The target is an antibiotic biosynthesis monooxygenase from Rhodospirillales.

Target sequence: MSHRAIVFRAECKPEFRADFIARAQRHAAVVRSEPGCIRCDVLVPVEDGNVIFLYELFDDEAALKAHSEMPYMPGWREDIAPMVITRDATFTIVTND

Starting antibody Fv, numbered sequentially along each chain: VH: EVQLVQSGAEVKKPGESLKISCKGSGYTFTDYLIGWVRQMPGKGLEWMGIILPGSSLTRYSPSFQGQVTISADKSITTAYLQWSSLKASDTAMYYCARMDIEKAPGAFDLWGQGTLVTVSS VL: DIVMTQTPLSSPVTLGQPASISCRSSQSLSYDDDDLFLSWLQQRPGQPPRLLIYESSNRASGVPDRFSGSGAGTDFTLKISRVEAEDVGVYYCMQSFEYPYTFGGGTKVEIK

Predicted starting complex, target first:
């Protein structure tokens, strides 16, 4: 089966950029502990900016579903809510794995 | 009582198959990852892999990938470690241990008593 | 793979005296000062491992306060303030920062 990825984009409030990055790094460490997680990266723009990305790669659709159901997901969403102006998750299929 | 109880000691010959078990009780089984750890005679601890019992998703140490199968049956709160063809070098103590999913990545906070596997001609 | 290096290999200690065990990782086990993915295990002779310390410095339930952990980044220490006869065994550090999880080689504590 093809790998599945999430491209997560968050536009941070300027005063919370550093706090968001730190919180996202802790979240990424937790996601990487999932047996079905291949990688989870916190990405900052090459240019200075407040849009931060997470790239989350999973073995397959079952791994992605298991990730979406993890008990720490609501806490992640609650913690970042006051830090961001907008957030968006795009669910993708890797075509060349 | 919160515990992980492993199946009893095994004496096998090379080439035989084997499936050992680890039964969790006294807690919500699917709230924890189950890992397997090998300890060869007189040696240290080696992480073999881990399973998320609710989904049966597994991750193996590269050293053990393709050498063993980790599985679980959540309906009887049991995890398994299985060989299709044992080797003399598989002689070791095998432990299961749990890790709280909500505190992941964390620590193995509860360990089974161990299953001694002896493989000899 | 993250290599965990423990020293000493053996720590013979007079009863009632302190013991100190070092663990060094080949890369940082933390994204900030408080997110430490290092634990310490005790294995008494003939027994399974037992969790002593999680997140570098937190004692697990039921662990006596003579055990303390410290450290961050790549350098971690387990201390036993006054070694008792029941503390004889092998102590392991373990990292859960990334797969594969890895252990230190172990430190044998014994009464001399």

Every structure and change in binding here is a prediction, not a measurement.

Do heavy-chain I50R and light-chain Y31R make a stronger binder, a weaker one, or no difference? A far weaker one is predicted, so the starting design remains the incumbent. Originally, heavy-chain I50 grazes target P35, while light-chain Y31 lies against target Q25 and hydrogen-bonds to R32. The candidate cannot be placed reliably, so repulsion between light-chain R31 and target R32 is only a possible explanation.

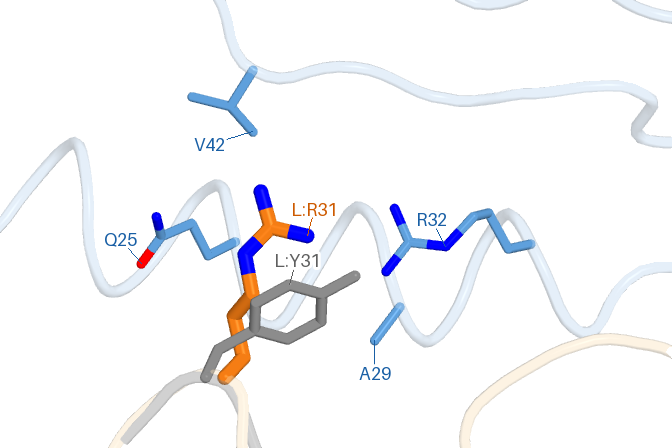
Light-chain Y31R, overlaid on the earlier pose near target Q25 and R32, with the old side chain gray, the new orange and target residues blue. Here and below, any dashes link polar atoms that lie close in one sampled model; a bond that most other predictions lack is treated as absent in the text.

How should heavy-chain L57V rank against the incumbent? Above it in predicted binding, and the mutation is kept. In CDR-H2, leucine reaches A63 on a target helix, whereas valine rests against P35 in a target loop. The shorter, branched side chain probably fits better beside the proline ring.

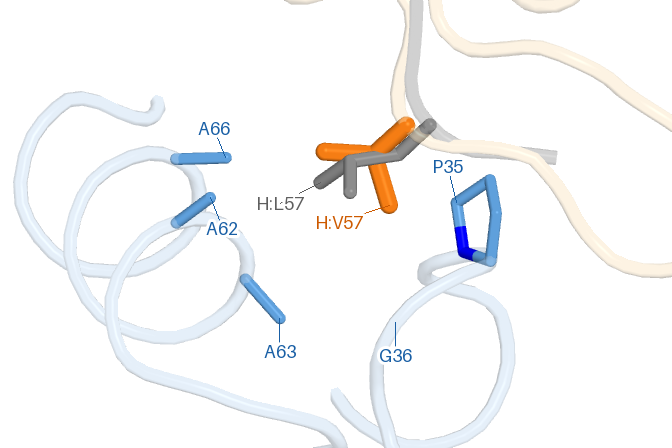
Heavy-chain L57V beside target P35 and A63.

How do heavy-chain L52Y and M99F, with light-chain F97R and Y99K, affect the bound state? They are predicted to stabilise it, and all are carried forward. In CDR-L3, light-chain Y99 hydrogen-bonds to the backbone of target S33; lysine instead engages the backbone of target R32, E34 and C37. Its positive tip plausibly suits the carbonyl oxygens exposed where a helix ends.

Heavy-chain Y52 keeps leucine's contacts with target P35 and M70, heavy-chain F99 still only grazes target S33, and light-chain R97 finds no lasting partner. Elsewhere, heavy-chain R59 gains a salt bridge to target D59. No single mutation can be credited.

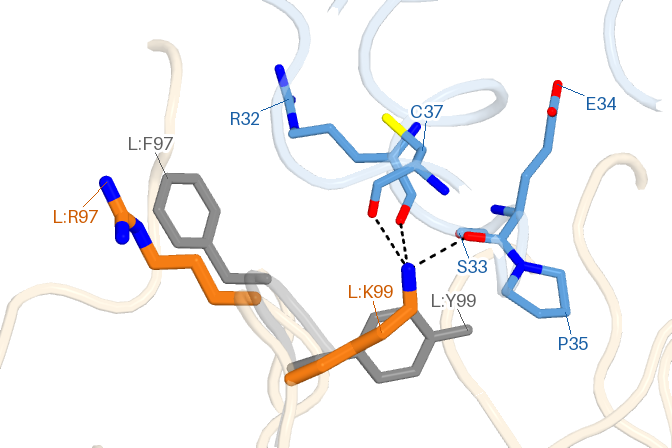
Light-chain Y99K and F97R near target R32, S33, E34 and C37.

Do heavy-chain I101F and G106L strengthen binding, weaken it, or leave it alone? They strengthen predicted binding, and this candidate becomes the incumbent. In CDR-H3, I101 meets only target Y72, while phenylalanine also reaches V30 and M70. Leucine replaces a glycine with no stable contact and covers target A29 and V30. Burying this hydrophobic patch probably helps, though the mutations' shares cannot be separated. Light-chain E55 also gains a salt bridge to target R26.

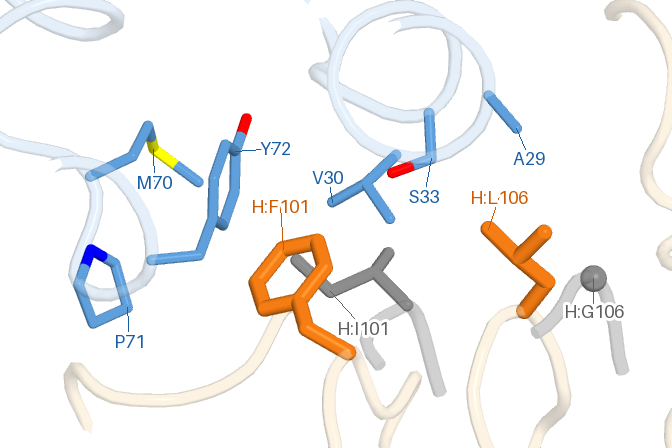
Heavy-chain I101F and G106L with target A29, V30, M70 and Y72.

Where does a candidate with heavy-chain Y52S, V57T and F101I plus light-chain R97L rank? Below the incumbent, by prediction. Heavy-chain S52 and T57 still meet target P35, but S52 gives up target M70, and heavy-chain I101 loses target V30 and M70. Light-chain L97 preserves a backbone hydrogen bond to target R32, while light-chain Y31 loses its bond there. Thinner hydrophobic coverage may explain the decline.

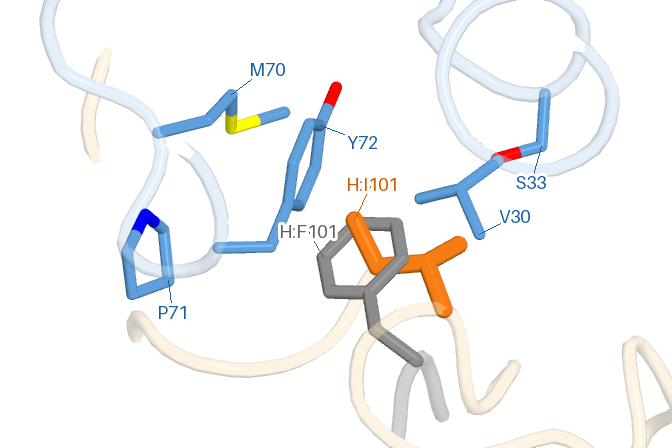
Heavy-chain F101I near target V30, M70 and Y72.

What happens to the bound state with heavy-chain D31V, Y52L and L106M plus light-chain Y31W? It is greatly destabilised in the model. The heavy-chain contacts persist or grow, with V31 settling against target P71 and M106 adding target S33. In CDR-L1, however, tryptophan keeps target Q25 but loses A29 and the hydrogen bond to R32, and light-chain D32 loses its bond to target Q25. These losses may outweigh the added packing.

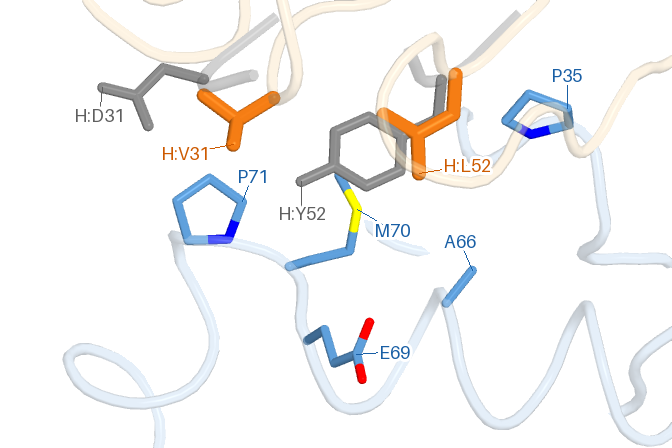
Heavy-chain Y52L and D31V near target P35, M70 and P71.

Is binding stronger, weaker or unchanged with heavy-chain Y52R, R59F and F99H plus light-chain K99I? It is predicted to be much weaker. In the incumbent, heavy-chain R59 and light-chain K99 hydrogen-bond to the target backbone around C37, while heavy-chain Y52 and F99 lie against target P35 and S33, respectively. No dependable pose emerges for the candidate, but phenylalanine and isoleucine side chains cannot donate those bonds, which is a likely cost.

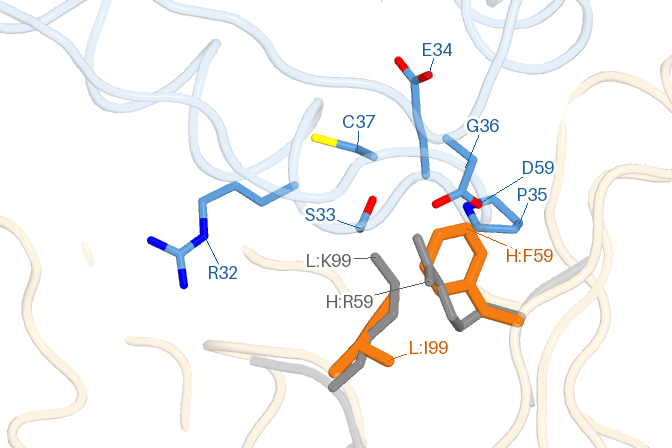
Heavy-chain R59F and light-chain K99I, overlaid on the earlier pose near target R32, P35, C37 and D59.

Does heavy-chain V57F rank above, below or level with the incumbent? Below it in computed binding. Phenylalanine retains target P35 and spreads onto G36, D59, A62 and A63, but light-chain Y31 loses its hydrogen bond to target R32. The ring may nudge the antibody out of position, so touching more surface need not mean fitting better.

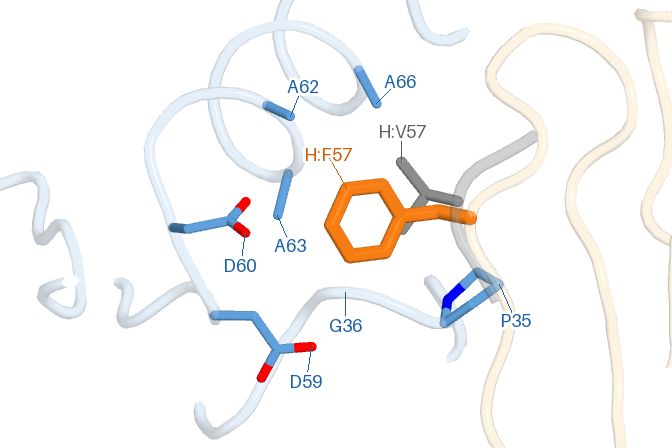
Heavy-chain V57F with target P35, G36, D59, A62 and A63.

How would you characterise the impact of heavy-chain V57W and light-chain R97N? The modelled complex is strongly destabilised. Tryptophan reaches well beyond valine's contact with target P35, even hydrogen-bonding to target D59, and light-chain N97 keeps the backbone bond to target R32. Yet light-chain Y31 and D32 lose their hydrogen bonds to target R32 and Q25. Bulk at heavy-chain 57 again seems to disturb CDR-L1, although the other mutation may contribute.

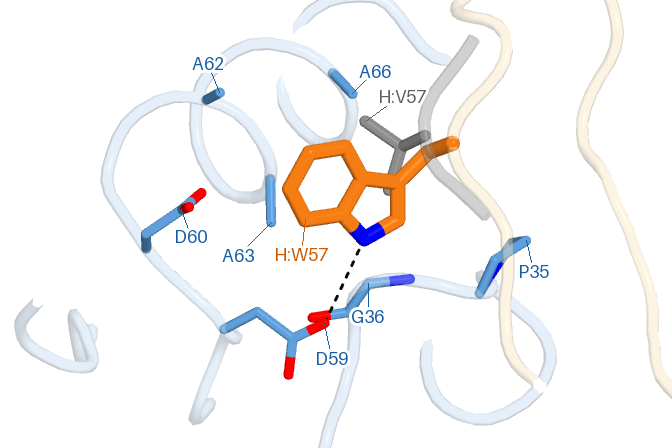
Heavy-chain V57W with target P35, D59, D60 and A63.

Would you class heavy-chain Y52N as stronger, weaker or unchanged? Essentially unchanged in predicted binding, so the incumbent keeps its tyrosine. Asparagine stays against target P35 but no longer reaches M70. That contact appears dispensable, perhaps because heavy-chain F101 also covers the methionine.

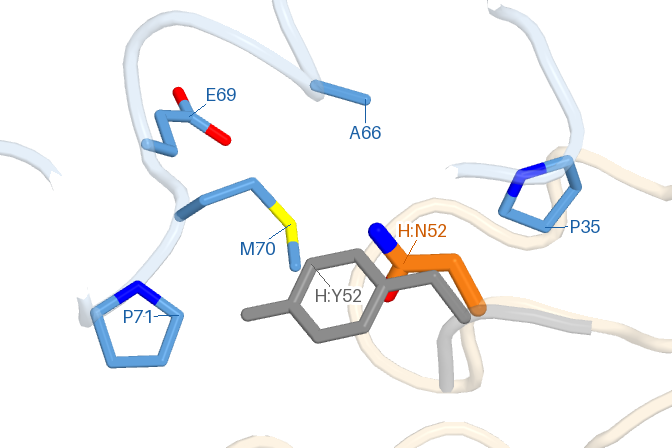
Heavy-chain Y52N beside target P35 and M70.

How do heavy-chain T30W and L106M with light-chain Y31N and R97E compare with the incumbent? The prediction puts them below it. Heavy-chain W30 finds no steady partner where threonine skimmed target P71, and heavy-chain M106 adds target S33. Light-chain N31 merely brushes target Q25, and both it and light-chain E97 lose their predecessors' hydrogen bonds to target R32. Glutamate forms no salt bridge despite its complementary charge, so releasing that arginine is a plausible cause.

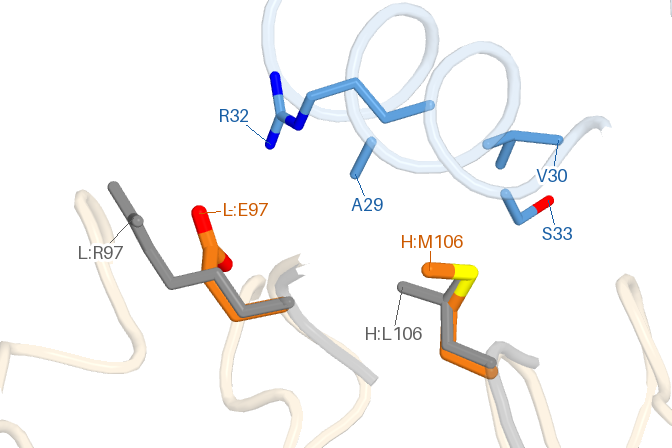
Heavy-chain L106M and light-chain R97E near target A29, V30, R32 and S33.

What does light-chain Y31D do to the bound state? Its computed stability is about the same, and the incumbent stays. Aspartate trades tyrosine's packing against target Q25 and A29, and its hydrogen bond to target R32, for a salt bridge to that arginine. Light-chain R97 also loses its backbone bond there. The charge pair apparently offsets these losses.

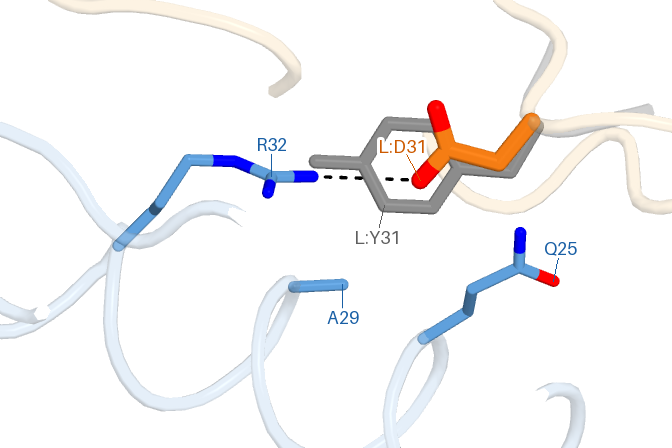
Light-chain Y31D with target Q25, A29 and R32.

Do heavy-chain I50D and V57L with light-chain D34R and E55W tighten binding, loosen it, or neither? They are expected to loosen it. Heavy-chain D50 only skims target P35, where isoleucine sat closely, and heavy-chain L57 leaves that proline for target A63. Light-chain R34 moves from near target R26 onto A22, while light-chain W55 replaces the salt bridge to target R26 with simple packing. Uncovering the proline and losing the charge pair could both matter.

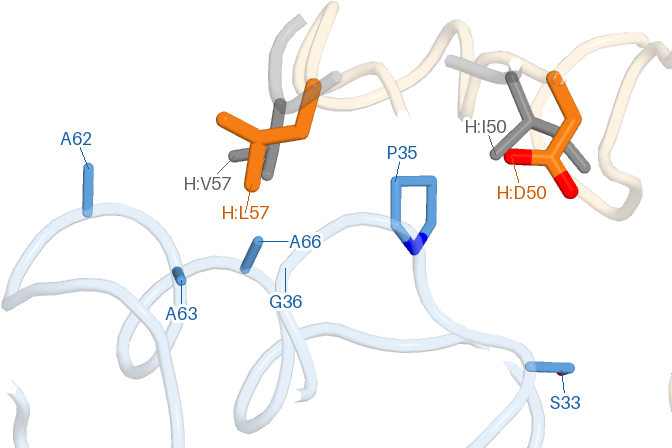
Heavy-chain V57L and I50D near target S33, P35 and A63.

Where would you place heavy-chain Y52N with F101V against the incumbent? Roughly level in predicted binding, and neither mutation is adopted. Asparagine again gives up target M70, but valine retains phenylalanine's contacts with target V30, M70 and Y72, and neighbouring heavy-chain E102 gains target P71 and Y72. An aromatic ring seems unnecessary while the patch stays covered, though the contacts do not explain why valine manages this and isoleucine does not.

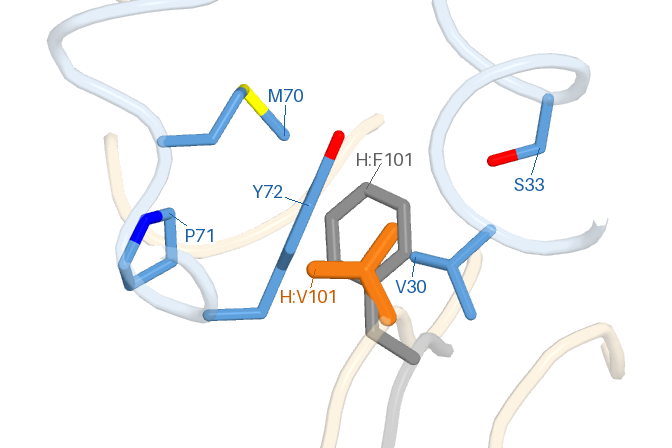
Heavy-chain F101V with target V30, M70, P71 and Y72.

How does the bound state respond to heavy-chain S55F with light-chain F37K, K99W and Y101H? It is predicted to be far less stable. Heavy-chain F55 extends from target A66 to K65 and E69, but light-chain K37 scarcely reaches target A29, and light-chain H101 loses a faint contact with target S33. Light-chain W99 forfeits all of lysine's hydrogen bonds to the target backbone, a likely contributor that is not tested alone.

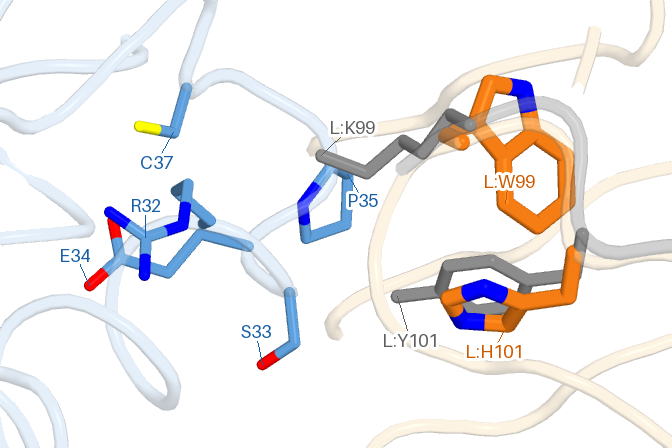
Light-chain K99W and Y101H near target R32, S33, E34 and C37.

The best design carries heavy-chain L52Y, L57V, M99F, I101F and G106L with light-chain F97R and Y99K. Its interface is modelled with confidence, and it is predicted to bind far better than the start.

Its sequence: VH: EVQLVQSGAEVKKPGESLKISCKGSGYTFTDYLIGWVRQMPGKGLEWMGIIYPGSSVTRYSPSFQGQVTISADKSITTAYLQWSSLKASDTAMYYCARFDFEKAPLAFDLWGQGTLVTVSS VL: DIVMTQTPLSSPVTLGQPASISCRSSQSLSYDDDDLFLSWLQQRPGQPPRLLIYESSNRASGVPDRFSGSGAGTDFTLKISRVEAEDVGVYYCMQSREKPYTFGGGTKVEIK

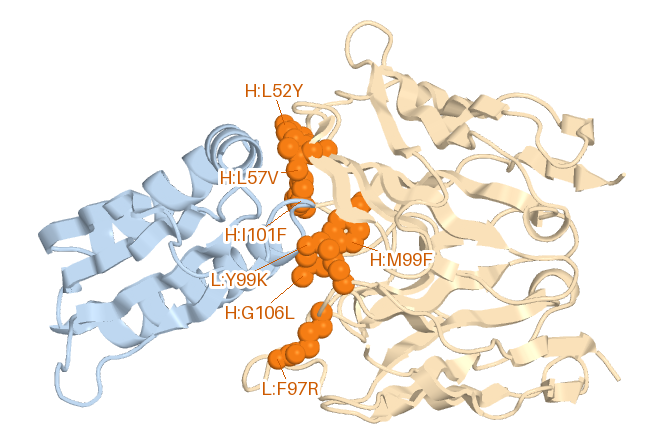
The whole final complex, with the target pale blue, the binder pale orange and side chains that differ from the start as orange spheres.

The predictions favor a binder that surrounds target P35 with nonpolar side chains, here heavy-chain L33, I50 and a compact V57, with either tyrosine or asparagine at heavy-chain 52. They also favor long, positive hydrogen-bond donors, heavy-chain R59 and light-chain K99, facing the backbone of that loop. Hydrophobic residues at heavy-chain 101 and 106 cover target A29, V30, M70 and Y72. The target's arginines appear to want polar partners: tyrosine or aspartate at light-chain 31 for target R32, and light-chain E55 for target R26.

The predictions disfavor bulk at heavy-chain 57. On the less direct evidence of combined mutations, they also discourage charged residues at heavy-chain 50, hydrophobic replacements for the backbone-binding donors, and extra packing that comes at the expense of CDR-L1's hold on target R32.